# Fitting a nanobody to the helices of prefoldin

A helical protein surface poses a chemical problem: its oily side chains lie right beside amides and charged groups. A binder has to cover the former without stranding the latter away from water or a hydrogen-bonding partner. Here the target is archaeal prefoldin subunit beta, and the binder is a nanobody of 112 residues. All structures and outcomes below are computed, and none comes from a measurement.

Target sequence: MAEEGQEEKIEQLQLLEQNLQSFLVQKQQFQMQLSEVTSALENIKDSNKTYKIVANVMIDAKKEDLEKDLNQKKEMLEIRLKNLEKQETSIRDKSQKLQKEVLGAMK

Starting nanobody: EVQLVESGGGLVQAGGSLRLSCVASGITLSNNQLAWYRQPPGNERDWVATIFGGITLYADSVKGRFTVSRDNAKNTLYLQMNSLEPEDTATYYCWDEKAEIWGQGTLVTVSS

Backbone model:
């Protein structure tokens, strides 16, 4: 009876760990993308000519349009990263609580 | 075309309940990382709840009051909101991490 409830909690801990690893990978990816967008915005400010690549062809691009697109992407990445960090905290808290319940039952 | 359409918002008194729906088309929601976000007037979009990999996660401000769930047969994500407070007033958005898209949002207004 007590072992059945404990097995469900152990399975839940395993699922939480799998999801935490997935969130950590997502966090790293967003941090890298945010760094790239930020660097592009800094470099484009000092440039007189800007280009983009479409279908492996370099073409002229308006600096204003590129800055607008990059700023929009930066804002979205900041929101996603901030909220992914909240989700990470939530999953760690849930894991810690469940782990205490499992350890308490072992006595 | 891939779309998420939120519905179920409206005006409700404090202490009341609402159930929000998010119907997907052009993509199957099953097994996707899905979330609800909300944007209060004059503020940025903030995370509310996530369903992913057999688990559900909630922001501290809604824990115990909101429940996220999924109906794969209807390709629909739900948010059951109970014990609503004026601070819950916001436009609520559905998010699919795989498709990287938002819905149009549904407005929830909670009056005192």

Numbering is sequential along each chain and follows no antibody scheme. Target residues are always marked as such; all others belong to the nanobody's framework or its binding loops, CDR1 to CDR3. Each step alters the parent sequence, meaning the best design so far.

## Step 1: Ile55Val/Trp95Gly

Problem. Is it true that Ile55Val/Trp95Gly leaves predicted binding unaffected?

Solution. No, predicted binding rises, and this variant becomes the parent sequence. In CDR2, Ile55 lies against target Leu16, Asn19 and Ile91, whereas the shorter valine meets target Gln12, Leu16 and Lys94. In CDR3, glycine gives up the tryptophan's contact with target Arg80. Phe52 gains target Leu15 and Leu16, and Gln33 gains a hydrogen bond to target Asn19. Less bulk may let the loops settle better, though neither change can be credited alone.

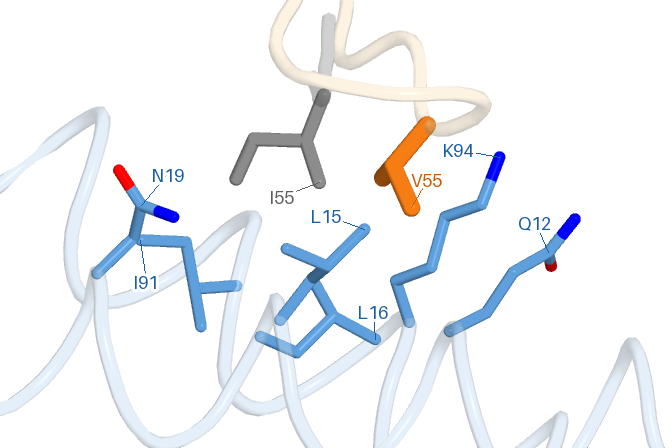
Ile55Val near target Gln12, Leu16 and Lys94, with the old side chain gray, the new one orange and target residues blue. These views use one predicted model apiece and draw its polar contacts as dashes; some don't hold up in repeat predictions, and the text doesn't count them.

## Step 2: Thr50Asn/Glu97Asp

Problem. Does the Thr50Asn/Glu97Asp variant gain or lose predicted affinity?

Solution. It loses a great deal, so the parent sequence stays. Asn50 in CDR2 preserves the threonine's hydrogen bond to target Gln87. In CDR3, the shorter Asp97 drops the glutamate's salt bridge to target Arg80 and only grazes the surface, while Glu100 loses its own bridge to that arginine. Giving up these pairings with little in return may contribute.

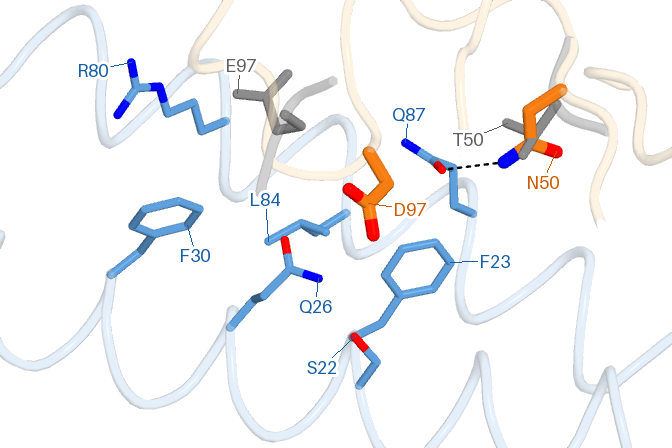
Glu97Asp and Thr50Asn with target Phe23, Arg80 and Gln87.

## Step 3: Gln33Asp/Phe52Tyr

Problem. With Gln33Asp/Phe52Tyr, is modelled binding increased, decreased or unchanged?

Solution. Sharply decreased, and the pair is discarded. In the parent sequence, Gln33 of CDR1 hydrogen-bonds to target Asn19, and Phe52 of CDR2 rests on target Leu15, Leu16 and Asn19. A new charge and a hydroxyl may be awkward near those leucines, but the variant has no reliable modelled placement to confirm this.

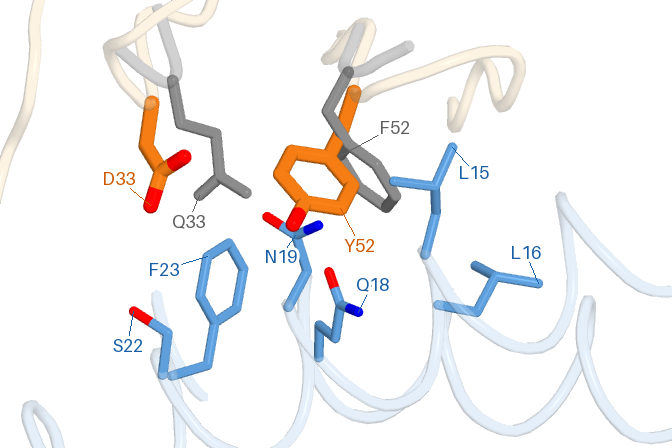
Phe52Tyr and Gln33Asp, overlaid on the parent's pose, near target Leu15, Leu16, Asn19 and Phe23.

## Step 4: Thr50Gln/Glu100Asp

Problem. Does Thr50Gln/Glu100Asp cost anything in predicted binding?

Solution. Yes, the predicted cost is large, and neither change is kept. Glutamine lengthens the side chain that hydrogen-bonds to target Gln87, while aspartate shortens a CDR3 side chain that pairs with target Arg80. Either could upset the spacing, although the complex is too uncertain for its new contacts to be read.

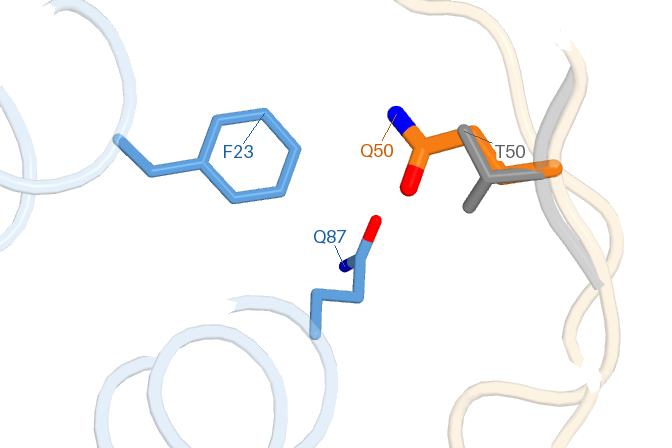
Thr50Gln, overlaid on the parent's pose, beside target Phe23 and Gln87.

## Step 5: Gly54Leu/Val55Tyr

Problem. What would you expect from applying Gly54Leu/Val55Tyr to the binder?

Solution. Expect much weaker binding; the parent sequence stands. In CDR2, Gly54 skims target Gln12 and Leu15, and Val55 fits against target Gln12, Leu16 and Lys94. Two large side chains could crowd this spot or distort the loop, but no dependable arrangement emerges for the variant.

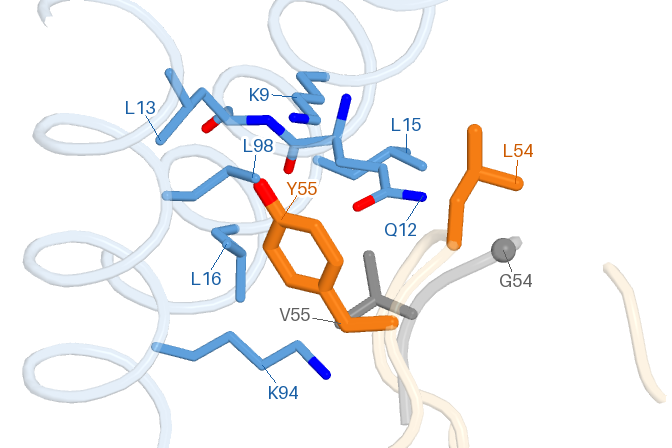
Val55Tyr and Gly54Leu, overlaid on the parent's pose, near target Gln12, Leu15, Leu16 and Lys94.

## Step 6: Glu97Gln/Lys98Arg

Problem. Is it true that computed binding is indifferent to Glu97Gln/Lys98Arg?

Solution. No, computed binding drops, and the changes are set aside. Neutral Gln97 exchanges the salt bridge with target Arg80 for contact with target Phe23 and a hydrogen bond to target Gln26. Its CDR3 neighbour Arg98 keeps the lysine's contact with target Gln26 and adds target Phe30. Glu100 also loses its salt bridge, and the new contacts apparently fail to compensate.

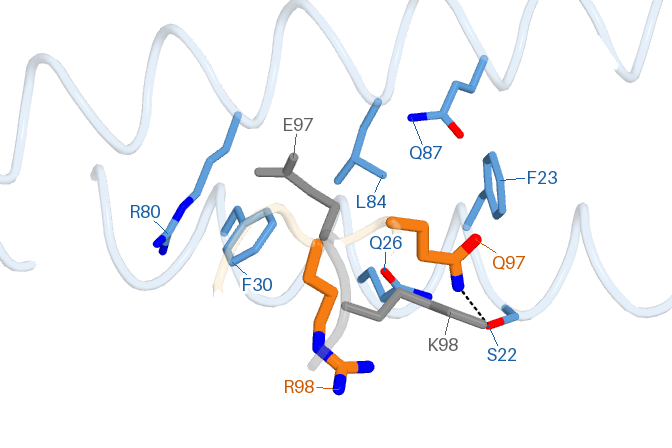
Glu97Gln and Lys98Arg with target Phe23, Gln26, Phe30 and Arg80.

## Step 7: Val55Leu/Thr56Ile

Problem. Is Val55Leu/Thr56Ile predicted to gain or lose affinity?

Solution. It loses predicted affinity and is not retained. Leu55 touches target Leu15 and Leu16 but lacks the valine's contacts with target Gln12 and Lys94. Ile56 keeps the hydrogen bond to target Lys94, which involves the backbone. Phe52 leaves both target leucines and Gln33 loses its bond to target Asn19, suggesting that the added bulk displaces neighbours.

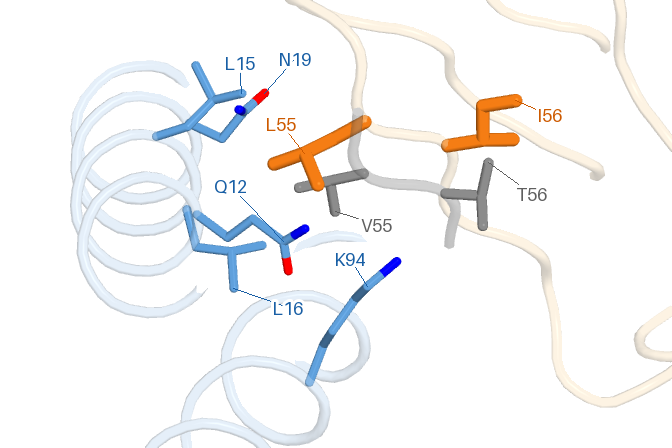
Val55Leu and Thr56Ile with target Leu15, Leu16 and Lys94.

## Step 8: Gly54Met/Lys98Gln

Problem. How would you classify predicted binding after Gly54Met/Lys98Gln: increased, decreased or unchanged?

Solution. Greatly decreased, so the parent sequence remains. Met54, like the glycine, hardly reaches the target. Gln98 stays against target Gln26 and adds a hydrogen bond to it, while Gln33 slips off target Phe23. These modest differences do not explain so large a loss; the loop may need glycine's backbone freedom.

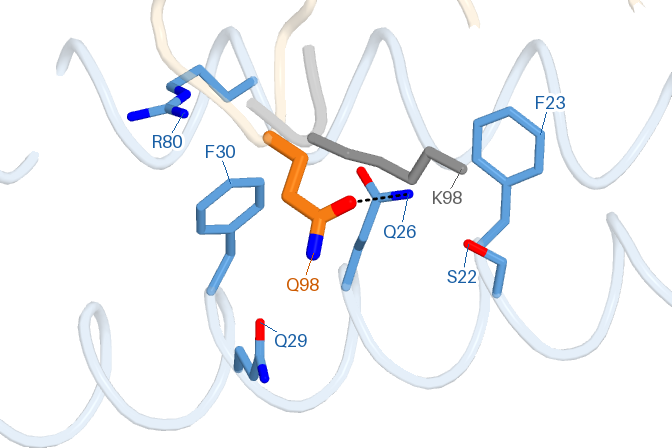
Lys98Gln with target Phe23, Gln26 and Phe30.

## Step 9: Gly54Val/Leu57Phe

Problem. Does Gly54Val/Leu57Phe carry a cost in modelled binding?

Solution. Yes, a heavy one, and the pair is dropped. Phe57 in CDR2 retains the leucine's contacts with target Ser90, Ile91 and Lys94 and extends to target Leu16 and Asn19. Phe52 loses target Leu16, perhaps because the rings compete for space. Val54 adds no firm contact, and its branched side chain may strain the loop.

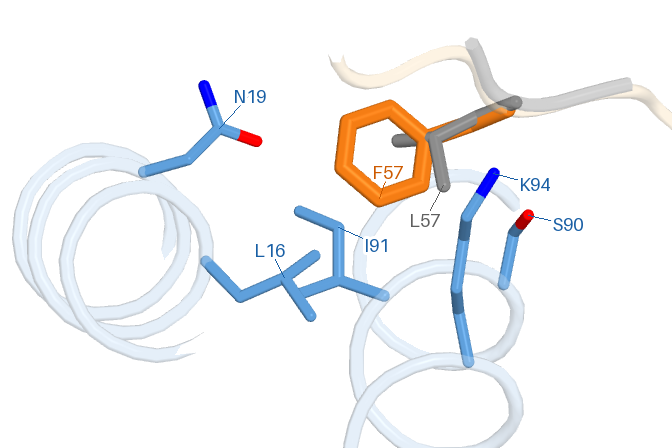
Leu57Phe among target Leu16, Asn19, Ser90, Ile91 and Lys94.

## Step 10: Glu97Phe/Lys98Met

Problem. What should we expect of a binder carrying Glu97Phe/Lys98Met?

Solution. Weaker binding is expected, and the parent sequence is kept. Phe97 lies against target Gln26 and Leu84 in place of the glutamate's pairing with target Arg80. Met98 touches target Gln26, as lysine does. The nonpolar contacts of this particular pair seem not to repay the polar interactions it gives up.

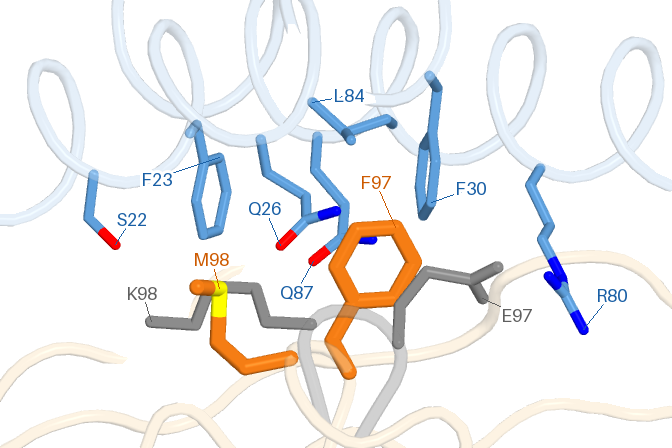
Glu97Phe and Lys98Met with target Gln26, Arg80 and Leu84.

## Step 11: Leu57Tyr/Glu97Asp

Problem. Is it true that Leu57Tyr/Glu97Asp makes no difference to predicted binding?

Solution. No, predicted binding falls steeply, and neither change goes forward. Tyr57 gains target Leu16 and a hydrogen bond to target Asn19 but leaves target Ser90. Gln33 loses its bond to that asparagine, so one polar contact may simply displace another. Asp97 makes backbone hydrogen bonds with target Gln26 and Arg80 but no salt bridge. Either change could be responsible.

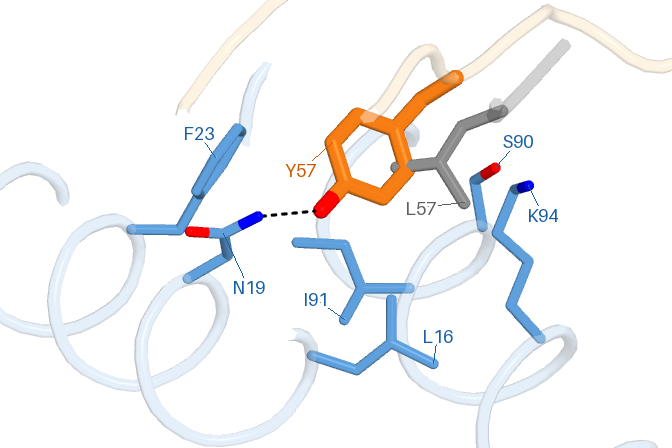
Leu57Tyr with target Leu16, Asn19, Ser90 and Ile91.

## Step 12: Gly53Ser/Gly54Thr

Problem. Does computed affinity go up or down with Gly53Ser/Gly54Thr?

Solution. It goes far down, leaving the parent sequence in place. Both CDR2 glycines brush target Leu15, whereas neither replacement holds a lasting contact. The nanobody shifts position, with Leu57 losing target Lys94 and Lys98 losing target Gln26. Glycine permits backbone angles that other residues resist, so an altered loop shape is a plausible cause.

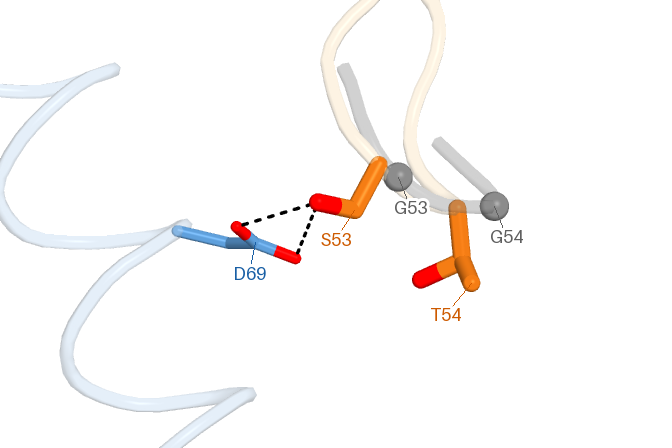
Gly53Ser and Gly54Thr with target Asp69, the parent binder overlaid on the new pose.

## Step 13: Thr50Leu/Val55Ile

Problem. Does Thr50Leu/Val55Ile leave predicted binding increased, decreased or unchanged?

Solution. Strongly decreased, and the variant is discarded. Leu50 has no hydroxyl to bond with target Gln87 and only grazes target Phe23 and Ile91. Restoring Ile55 trades target Lys94 for target Leu15, and Thr56 loses its backbone hydrogen bond to that lysine. The lost polar links may matter, as may extra bulk at both positions.

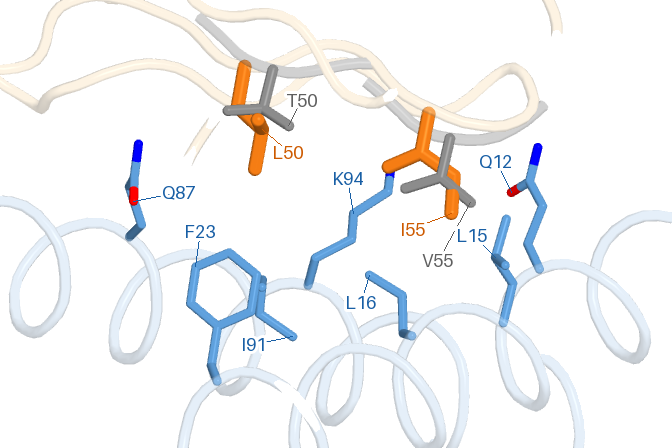
Val55Ile and Thr50Leu with target Leu15, Phe23, Gln87 and Lys94.

## Step 14: Phe52Ser/Glu100Ile

Problem. Does Phe52Ser/Glu100Ile cost us any predicted binding?

Solution. No, predicted binding roughly holds, but without a gain the parent sequence stays. Ser52 replaces the ring's packing with hydrogen bonds to target Asn19. Ile100 exchanges a salt bridge for packing against target Phe30, Met76, Leu77 and Arg80. Each exchange may be neutral, or one may offset the other.

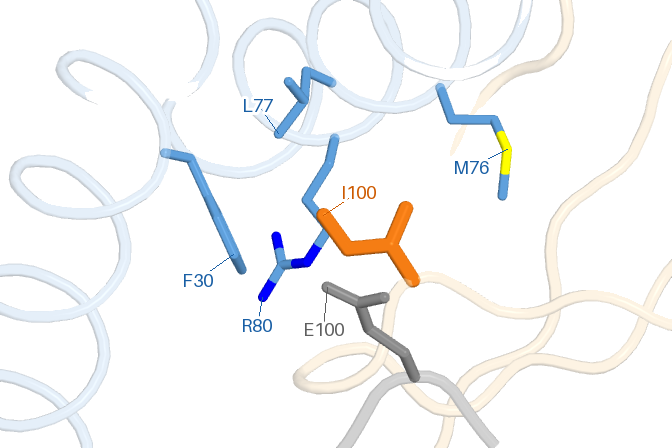
Glu100Ile with target Phe30, Met76, Leu77 and Arg80.

## Step 15: Glu97Tyr/Lys98Ser

Problem. What would you expect Glu97Tyr/Lys98Ser to do to binding?

Solution. Expect stronger binding; this variant becomes the parent sequence. Tyr97 gives up the salt bridge to target Arg80 but covers target Phe23, Gln26 and Leu84 and makes a backbone hydrogen bond with target Gln87. Ser98 keeps target Gln26 and adds target Phe30. Phe52 gains target Phe23, and Ala99 forms a backbone hydrogen bond to target Arg80. A ring with a polar tip plausibly suits this mixed surface, but step 10 also differs at position 98, so the hydroxyl's role is not isolated.

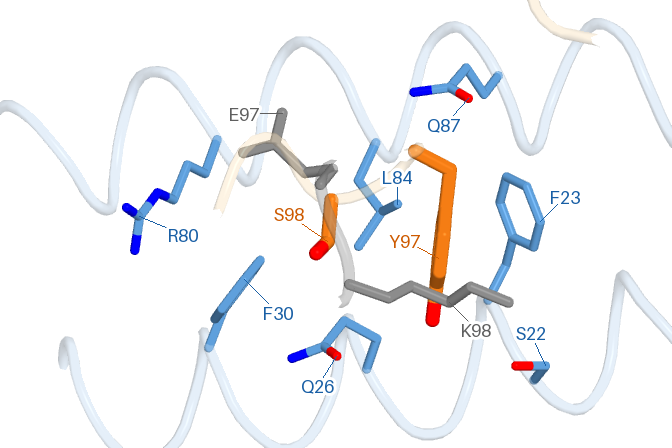
Glu97Tyr and Lys98Ser with target Phe23, Gln26, Phe30, Leu84 and Gln87.

## Step 16: Leu57Tyr/Ala99Thr

Problem. Is it true that Leu57Tyr/Ala99Thr leaves modelled binding as it is?

Solution. No, modelled binding drops markedly, and the pair is not kept. Tyr57 adds target Leu16 and Lys94 to the leucine's contacts and again bonds to target Asn19 as Gln33 lets go of it. In CDR3, Thr99 loses the alanine's backbone bond to target Arg80. Both rearrangements may contribute.

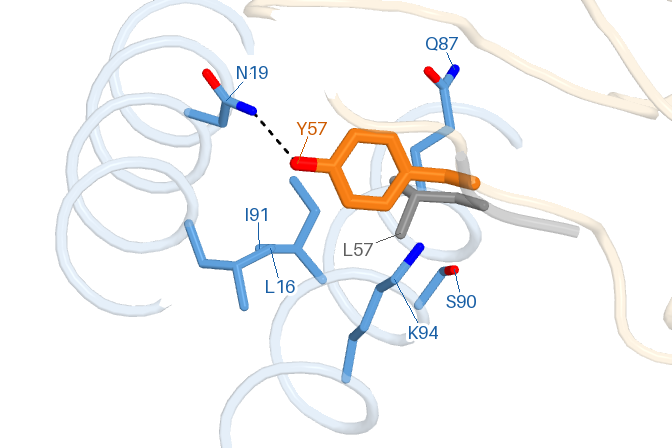
Leu57Tyr with target Leu16, Asn19, Ile91 and Lys94.

## Step 17: Val55Phe/Tyr58His

Problem. Does the Val55Phe/Tyr58His variant gain or lose predicted affinity?

Solution. It loses predicted affinity, so the parent sequence stands. Phe55 keeps target Gln12, Leu15 and Leu16 and adds target Lys94. His58 in CDR2, like the tyrosine, scarcely meets target Ser90. Phe52 loses target Phe23, which suggests that a larger residue at 55 again disturbs its neighbours.

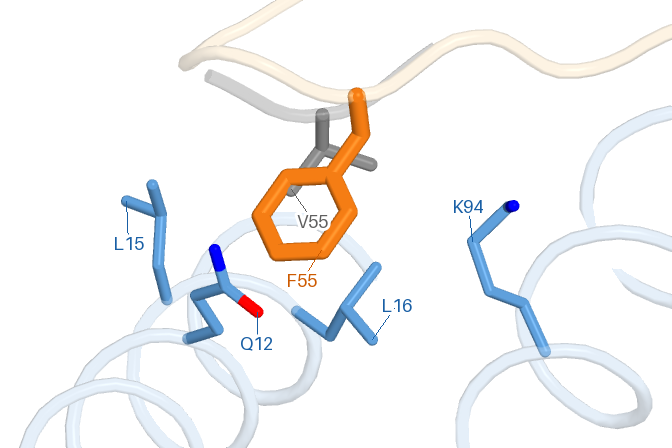
Val55Phe with target Gln12, Leu15, Leu16 and Lys94.

## The resulting design

The best design is Ile55Val/Trp95Gly/Glu97Tyr/Lys98Ser, from steps 1 and 15. It is predicted to bind far better than the starting nanobody, and its interface is modelled with confidence.

Final sequence: EVQLVESGGGLVQAGGSLRLSCVASGITLSNNQLAWYRQPPGNERDWVATIFGGVTLYADSVKGRFTVSRDNAKNTLYLQMNSLEPEDTATYYCGDYSAEIWGQGTLVTVSS

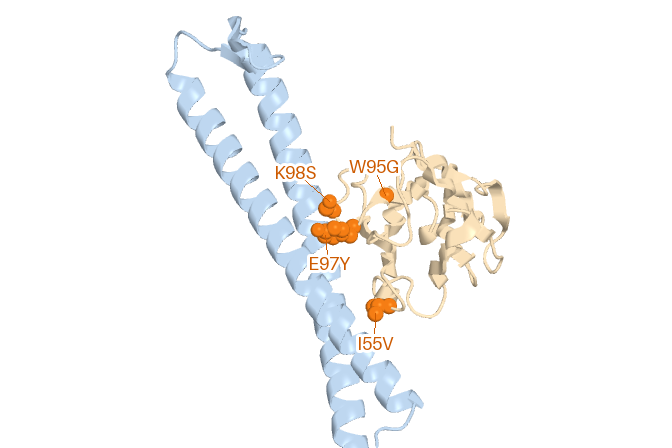
The whole final complex, with the target pale blue, the binder pale orange and side chains that differ from the start as orange spheres.

## What this target wants from a binder

The favored model uses the framework as well as the loops. Glu44 and Asp46 pair with target Lys82 and Lys86, respectively, and Trp47 lies across target Asn83, Lys86, Gln87 and Ser90, though no step varies these positions.

In CDR2, the predictions favor compact residues: threonine at 50 to bond with target Gln87, glycines at 53 and 54, valine at 55 against target Leu15 and Leu16, and leucine at 57 on target Ser90 and Ile91. Phe52 covers the hydrophobic patch beside Gln33's bond to target Asn19, although serine is tolerated there together with Ile100. In CDR3, they favor Tyr97 with Ser98 over target Phe23, Gln26, Phe30 and Leu84, in a design carrying Gly95, with Ala99's backbone engaging target Arg80.

They disfavor variants with any side chain at 54, larger residues at 50 or 55, aromatic rings at 57, or aspartate at 97. Because all changes come in pairs, these are recurring patterns rather than isolated effects. Throughout, the predictions favor side chains that fit with their neighbours over those that merely touch more of the target.